Mutation trials on a nanobody against head decoration protein

Target, head decoration protein: MPKQLMTTLGSLELDNLFAGSTADVVVGTVTLKEGKVYKHGTVLGYIDAEHKADIVDSTKSDGTERPYGILADTKDATSGDVIAEIYFTGEFNKAALTFGGTDTAETHQRVLREIGIFLSTNQKA

Starting nanobody, numbered sequentially along the chain: QVQLVESGGGLVQAGDSLTLSCAASGRTSIIGAMGWFRQHPGKEREFVASILSPPEGTYYADSVKGRFTISRDDVKNMVYLQMNSLKPEDTAVYYCAASYSRLQMKSPSDANYWGQGTQVTVSS

Computed backbone of the complex, before any changes:
């Protein structure tokens, strides 16, 4: 039985998070701050004082006003901090992303592009 | 709110090796790329090498490719430039630079933060 290829695909789920791409996808990890369920595709900022991530929100001043990465898998952190995989780079479907507060893709897309995260609209062919 | 401090410069002979270090402090989570530029007397700063964080891409000016190696220690917030086979033409002030972009730093205008510089002198 070949070990496999299928385990590689299982993490991408079927909701069109990726927009396809010429950009490489780099994965890392982060500690998600306790207090909520984080949906995959959440754009995360980094709380400098705590060394933890939370949903990006342009109204903040703790570091989460600026995007850090995109959450790879849904994680339930309601009962404590959770370590999670994040994407640091890649090309993503803007409609599949979740932002904090009243933020939108337009709020963050310039900074996301600067850090190697490119947003596009999923186009139906 | 990032501070960069270079060290490791000095006087060496042509053909020698030298390692430069750059310590980053402050709000280092916003750094997407770090690198080295150098400035010859009377000239503008020129690109030497850069490293992305993350991802772990490395880039070099043609004049140093194969001789210089940039590396990073994320735990210590350190970037190193290993300089081998040094030539008199490598004599310059070397500056550590950081950008909050994760794209390649190619010119001085891409840098958001600079160190104070460290002198490297290569005698013939």

All structures and binding effects here are computed estimates, not measurements, and would need experimental confirmation.

Trial 1 made Pro54→Gly in CDR2 of the starting nanobody, which had no reliable placement on the target and so no assignable contacts. The mutation yielded a looser predicted binder. Glycine frees a backbone that proline restrains, but the variant was also unplaced, leaving the loss unexplained.

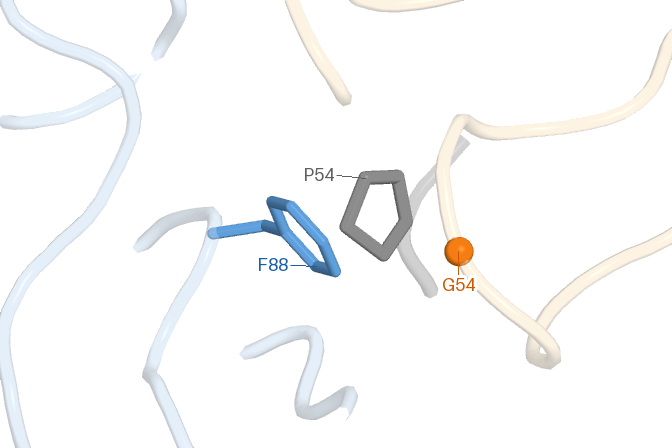
Pro54→Gly near target Phe88, with the old binder laid onto the new pose, the old side chain gray, the new one orange and target residues blue. Here and below, any dashes link polar atoms that lie close in one sampled model; a bond that most other predictions lack is treated as absent in the text.

Trial 2, Leu103→Asp, put a negative charge in place of a hydrophobic CDR3 residue whose partners were unknown. Predicted binding suffered, and no dependable pose emerged to show why.

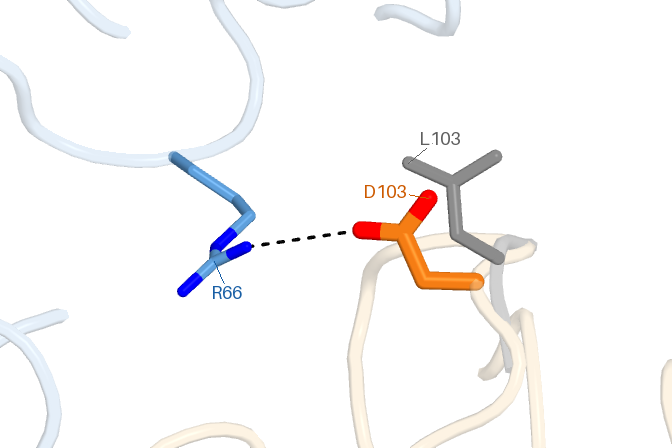
Leu103→Asp near target Arg66, overlaid in the variant's pose.

Trial 3, Ser101→Tyr, exchanged a small CDR3 residue, also without known contacts, for a large aromatic one. It made the nanobody bind worse in the model. The ring's position remained uncertain.

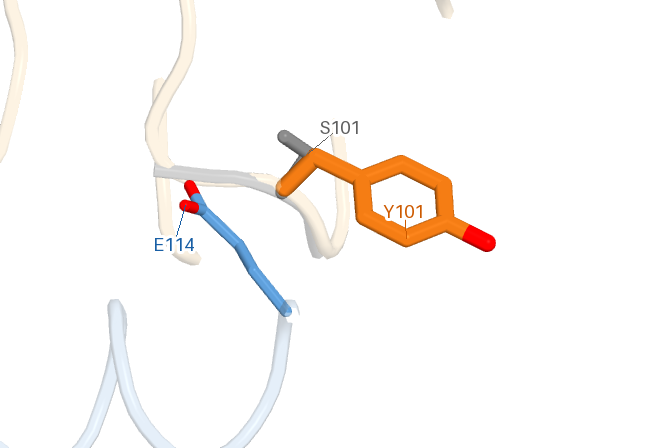
Ser101→Tyr near target Glu114, overlaid in the variant's pose.

Trial 4, Arg102→Met, removed a CDR3 charge of unknown role while keeping a long side chain. With this change, the nanobody was predicted to bind more loosely. No trustworthy contacts were available to explain it.

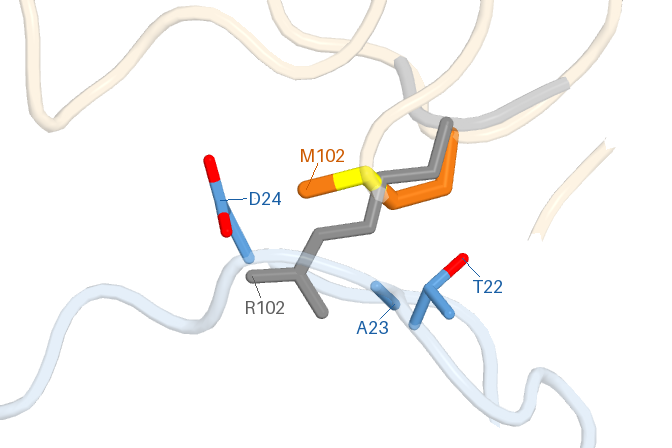
Arg102→Met near target Thr22, Ala23 and Asp24, overlaid in the variant's pose.

Trial 5, Arg102→Lys, kept the positive charge at the same site. The computed association was weaker than the incumbent's. The pose stayed unresolved, but charge alone apparently could not stand in for arginine.

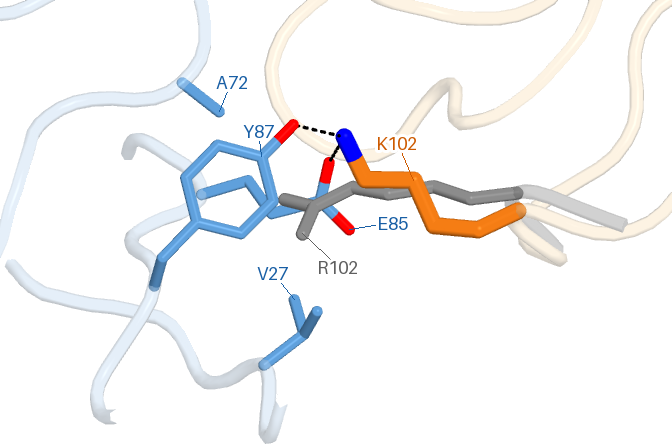
Arg102→Lys near target Val27, Ala72, Glu85 and Tyr87, overlaid in the variant's pose.

Trial 6, Leu103→Asn, replaced the still unplaced CDR3 leucine with a neutral polar residue of similar size. The prediction flagged it as probably looser. Taken with the aspartate result, this suggested a preference for a hydrophobic side chain, though neither variant had a credible pose.

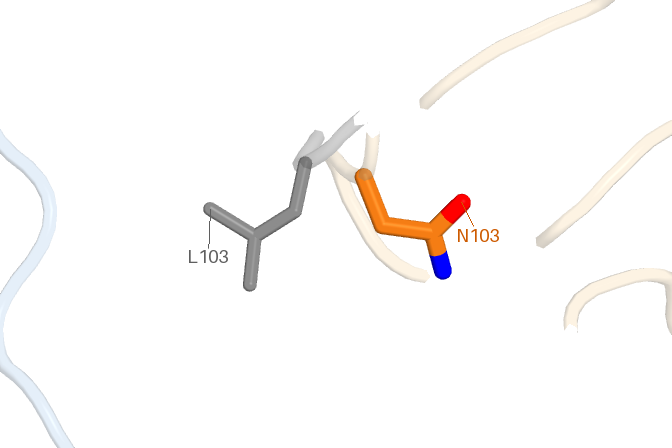
Leu103→Asn, overlaid in the variant's pose, with no target residue close enough to draw.

Trial 7, Arg102→Ala, cut the CDR3 arginine back to a methyl group. This yielded a looser predicted binder, again with no settled placement. Since methionine and lysine had also lost, arginine's guanidinium group may have mattered.

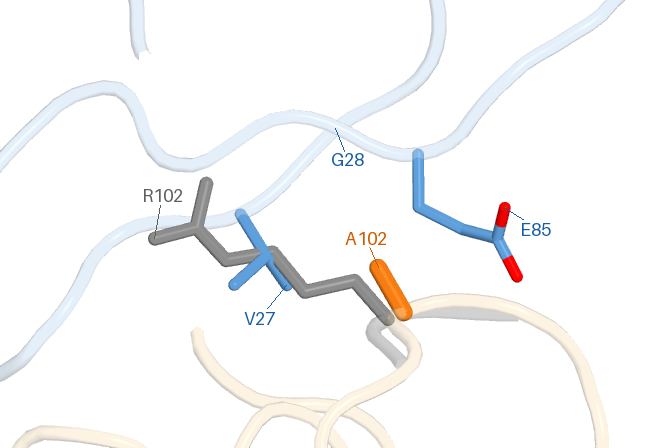
Arg102→Ala near target Val27, Gly28 and Glu85, overlaid in the variant's pose.

Trial 8, Met34→Ile, changed a CDR1 residue with no established contacts, still in the starting sequence. Predicted binding improved, and the variant became the incumbent. The nanobody now had a defined pose, yet Ile34 made no consistent contact with the target, so contacts did not explain the gain. This position usually faces into the nanobody core, where a branched side chain might have steadied the loops.

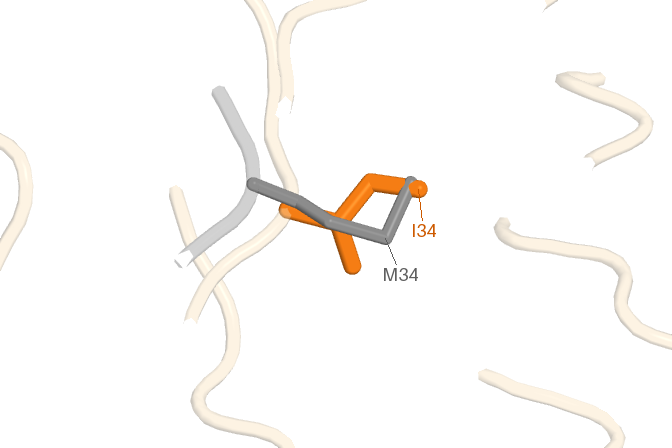
Met34→Ile, with no target residue close enough to draw.

Trial 9, Ser101→Thr, added a methyl group to a CDR3 serine that only grazed target Glu114. It made modelled binding far worse than the incumbent's. The defined pose was lost, perhaps because there was little room for a branch so close to the backbone.

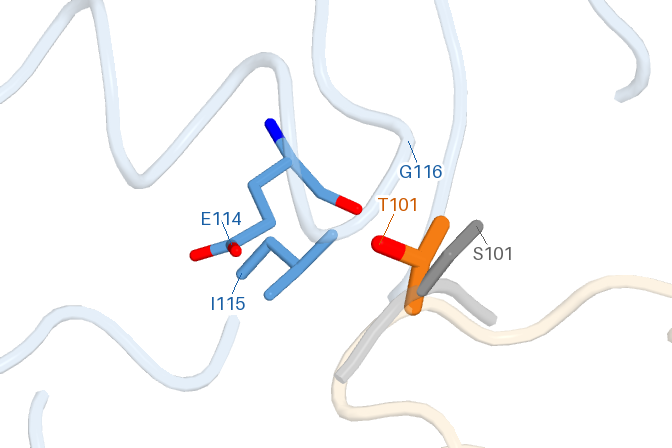
Ser101→Thr near target Glu114, Ile115 and Gly116, laid onto the earlier design's pose.

Trial 10, Pro55→Val, altered a CDR2 proline that rested against target Val26. The nanobody was predicted to bind more tightly, and the mutation joined Ile34 in the incumbent. The pose shifted, with Val55 touching both Val26 and Phe88 of the target. Fuller coverage of this hydrophobic patch was the likely benefit.

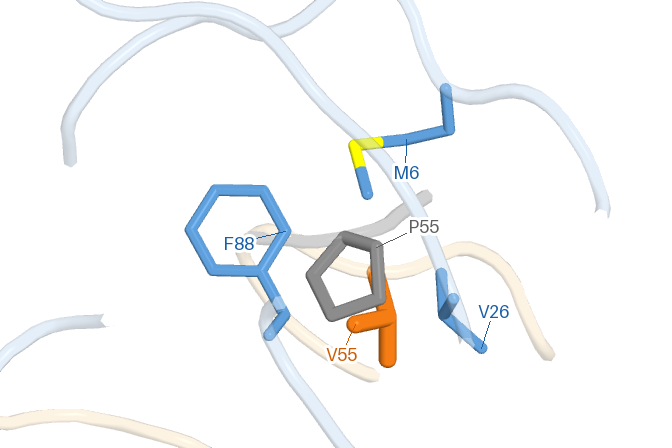
Pro55→Val near target Met6, Val26 and Phe88.

Trial 11, Gly57→Ile, added bulk at a CDR2 position that had no lasting target contact. The computed association was weaker than the incumbent's. Ile57 merely brushed target Val26, probably too little to repay the loss of glycine's backbone freedom.

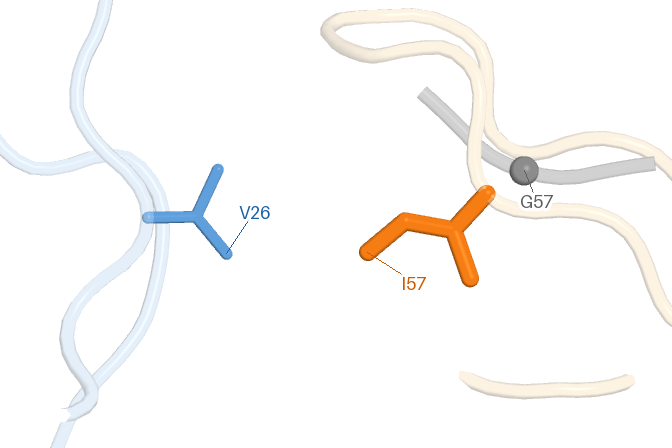
Gly57→Ile near target Val26.

Trial 12 repeated Pro54→Gly, now in an incumbent whose Pro54 lay against target Gln4 and Phe88. The prediction flagged it as far tighter, and it was carried forward with Ile34 and Val55. Gly54 held no steady contact itself, but the pose moved. Binder Ser101 traded a hydrogen bond to the backbone of target Glu114 for one to the backbone of Ile115, and also packed against that residue. Binder Arg102 lost its hydrogen bond to the backbone of target Tyr68 and settled against target Val26, which binder Val55 released. A more flexible CDR2 may have let CDR3 seat better. The same mutation had lost in trial 1, so its benefit apparently depended on Ile34, Val55 or both.

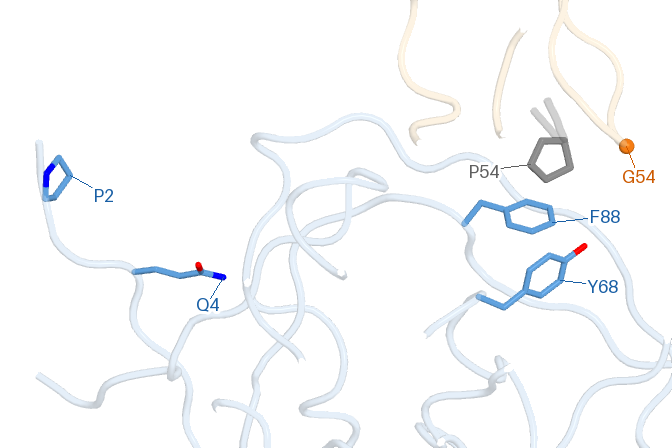
Pro54→Gly near target Pro2, Gln4, Tyr68 and Phe88.

Trial 13, Ser29→Trp, replaced a CDR1 serine that sat against target Tyr46 and hydrogen-bonded to target Asp48. It yielded a far looser predicted binder, with no reliable pose. Tryptophan removed the bonding hydroxyl and was probably too large for the site.

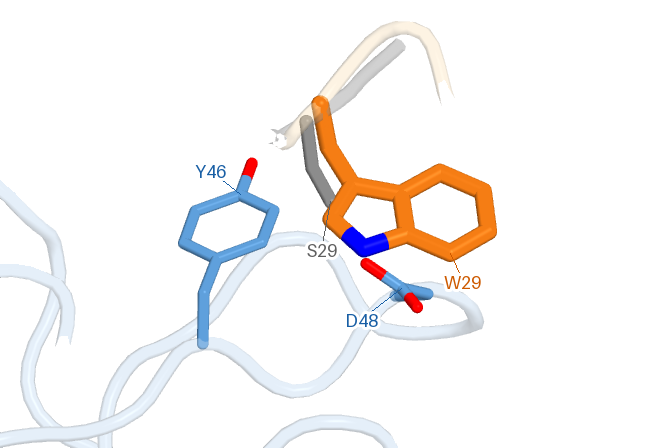
Ser29→Trp near target Tyr46 and Asp48, laid onto the earlier design's pose.

Trial 14, Arg27→Ile, changed a CDR1 arginine that formed salt bridges with target Asp48 and Glu65 and a hydrogen bond to the backbone of target Gly63. Predicted binding suffered heavily, and the placement became uncertain. A hydrocarbon side chain can make none of those interactions, which likely left the acidic patch without a partner.

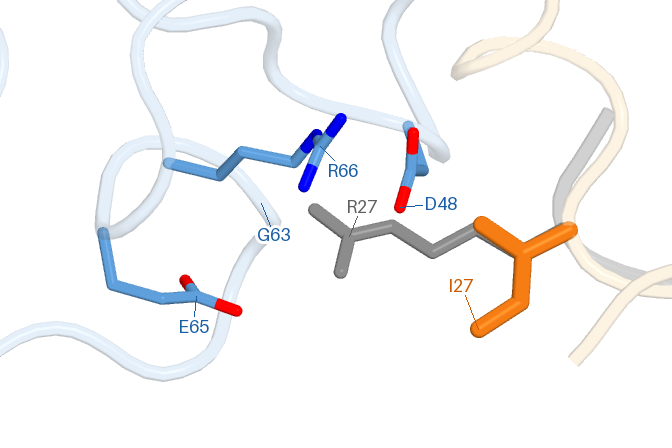
Arg27→Ile near target Asp48, Gly63, Glu65 and Arg66, laid onto the earlier design's pose.

Trial 15, Leu103→His, returned to the CDR3 leucine, now nestled against target Thr89, Gly116 and Phe118. The mutation made the nanobody bind far worse in the model and left no dependable pose. A flat, polar ring presumably suited this largely nonpolar surface poorly, in keeping with the earlier losses for aspartate and asparagine.

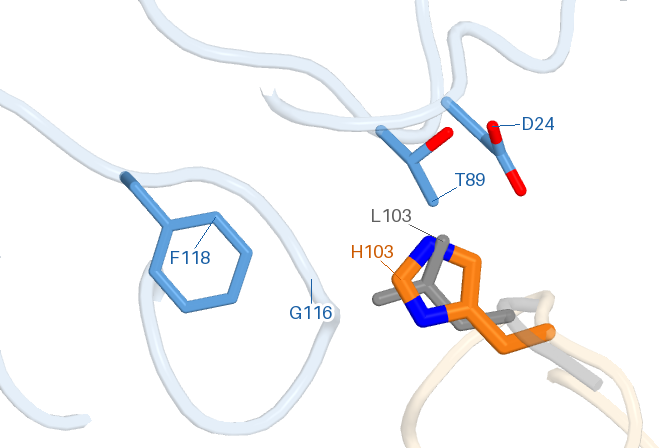
Leu103→His near target Asp24, Thr89, Gly116 and Phe118, laid onto the earlier design's pose.

Trial 16, Tyr100→Arg, replaced a CDR3 aromatic residue that leaned on target Glu114 and Ile115. With arginine there, the nanobody was predicted to bind much more loosely, even though Arg100 formed a salt bridge with Glu114. Binder Ser101 lost both its hydrogen bond and its packing with target Ile115. Binder Arg102 left target Val26 and hydrogen-bonded to the backbones of target Tyr68 and Phe88, while binder Val55 regained Val26. The new polar interactions apparently could not make up for the lost fit around Ile115.

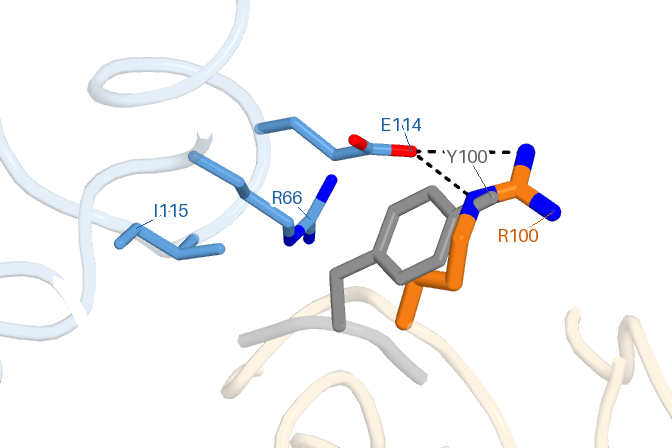
Tyr100→Arg near target Arg66, Glu114 and Ile115.

Trial 17, Ser101→Arg, changed the CDR3 serine that touched target Ile115 and hydrogen-bonded to its backbone. The computed association was far weaker than the incumbent's, and the variant could not be placed with confidence. Tyrosine, threonine and arginine are all larger than serine and all lost, which pointed to limited space.

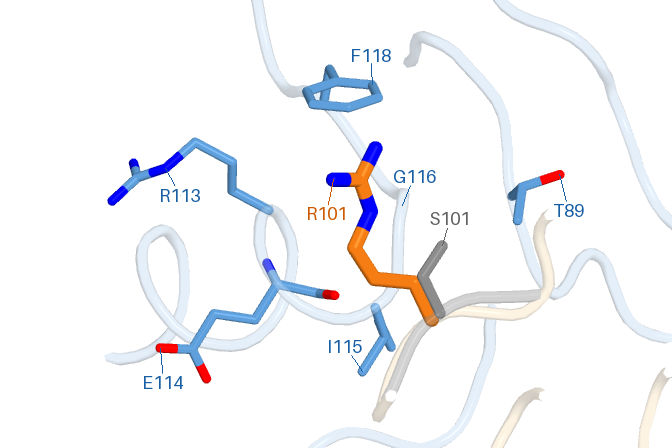
Ser101→Arg near target Thr89, Arg113, Glu114, Ile115, Gly116 and Phe118, laid onto the earlier design's pose.

Trial 18, Arg27→Gly, removed the CDR1 side chain that engaged target Asp48, Glu65 and Gly63. The prediction flagged it as far looser, with no settled pose. Because bulky isoleucine and minimal glycine both lost heavily, the missing charge and hydrogen bonding were a likelier cause than crowding.

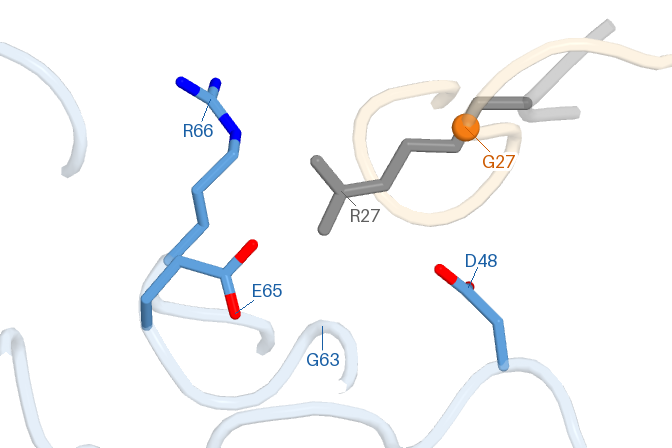
Arg27→Gly near target Asp48, Gly63, Glu65 and Arg66, laid onto the earlier design's pose.

The best design was Met34→Ile/Pro54→Gly/Pro55→Val, the incumbent since trial 12. It had a confidently modelled interface and was predicted to bind far better than the starting nanobody.

Final sequence: QVQLVESGGGLVQAGDSLTLSCAASGRTSIIGAIGWFRQHPGKEREFVASILSGVEGTYYADSVKGRFTISRDDVKNMVYLQMNSLKPEDTAVYYCAASYSRLQMKSPSDANYWGQGTQVTVSS

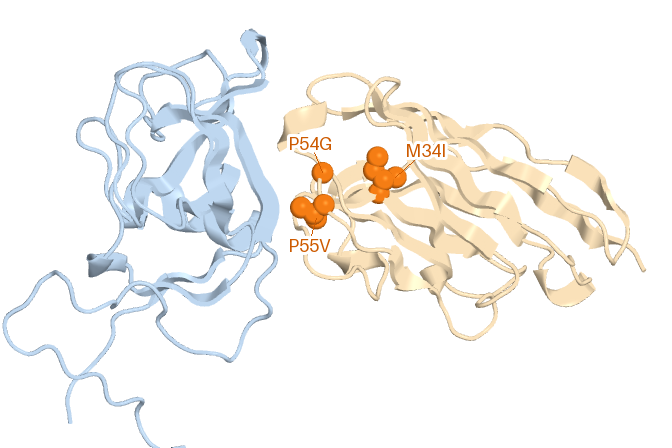
The whole final complex, with the target pale blue, the binder pale orange and the side chains that differ from the start as orange spheres.

The predictions favored a binder that met this target with a polar anchor in CDR1 and close packing from CDR2 and CDR3. In CDR1, that meant Arg27 reaching target Asp48, Glu65 and the Gly63 backbone, and a small hydrogen-bonding Ser29 beside target Tyr46 and Asp48. Binder Ile30 lay against target Arg66 but was never varied. In CDR3, the preferred set was aromatic Tyr100 on target Glu114 and Ile115, small Ser101 at the Ile115 backbone, and hydrophobic Leu103 on target Thr89, Gly116 and Phe118. The long side chain of binder Arg102 covered target Val26 and Phe88, although its replacements were tried only before a pose had emerged. In CDR2, hydrophobic Val55 also met target Phe88. Binder Ile34 and Gly54 seemed to help indirectly, the glycine only after the other two mutations were in place.

The predictions disfavored stripping the charge from binder position 27, adding bulk at 29, 57 or 101, putting polar residues at 103, and trading the ring at 100 for a salt bridge. The reversal at position 54 suggested that a mutation rejected in a poorly placed binder can merit another trial once the pose is defined.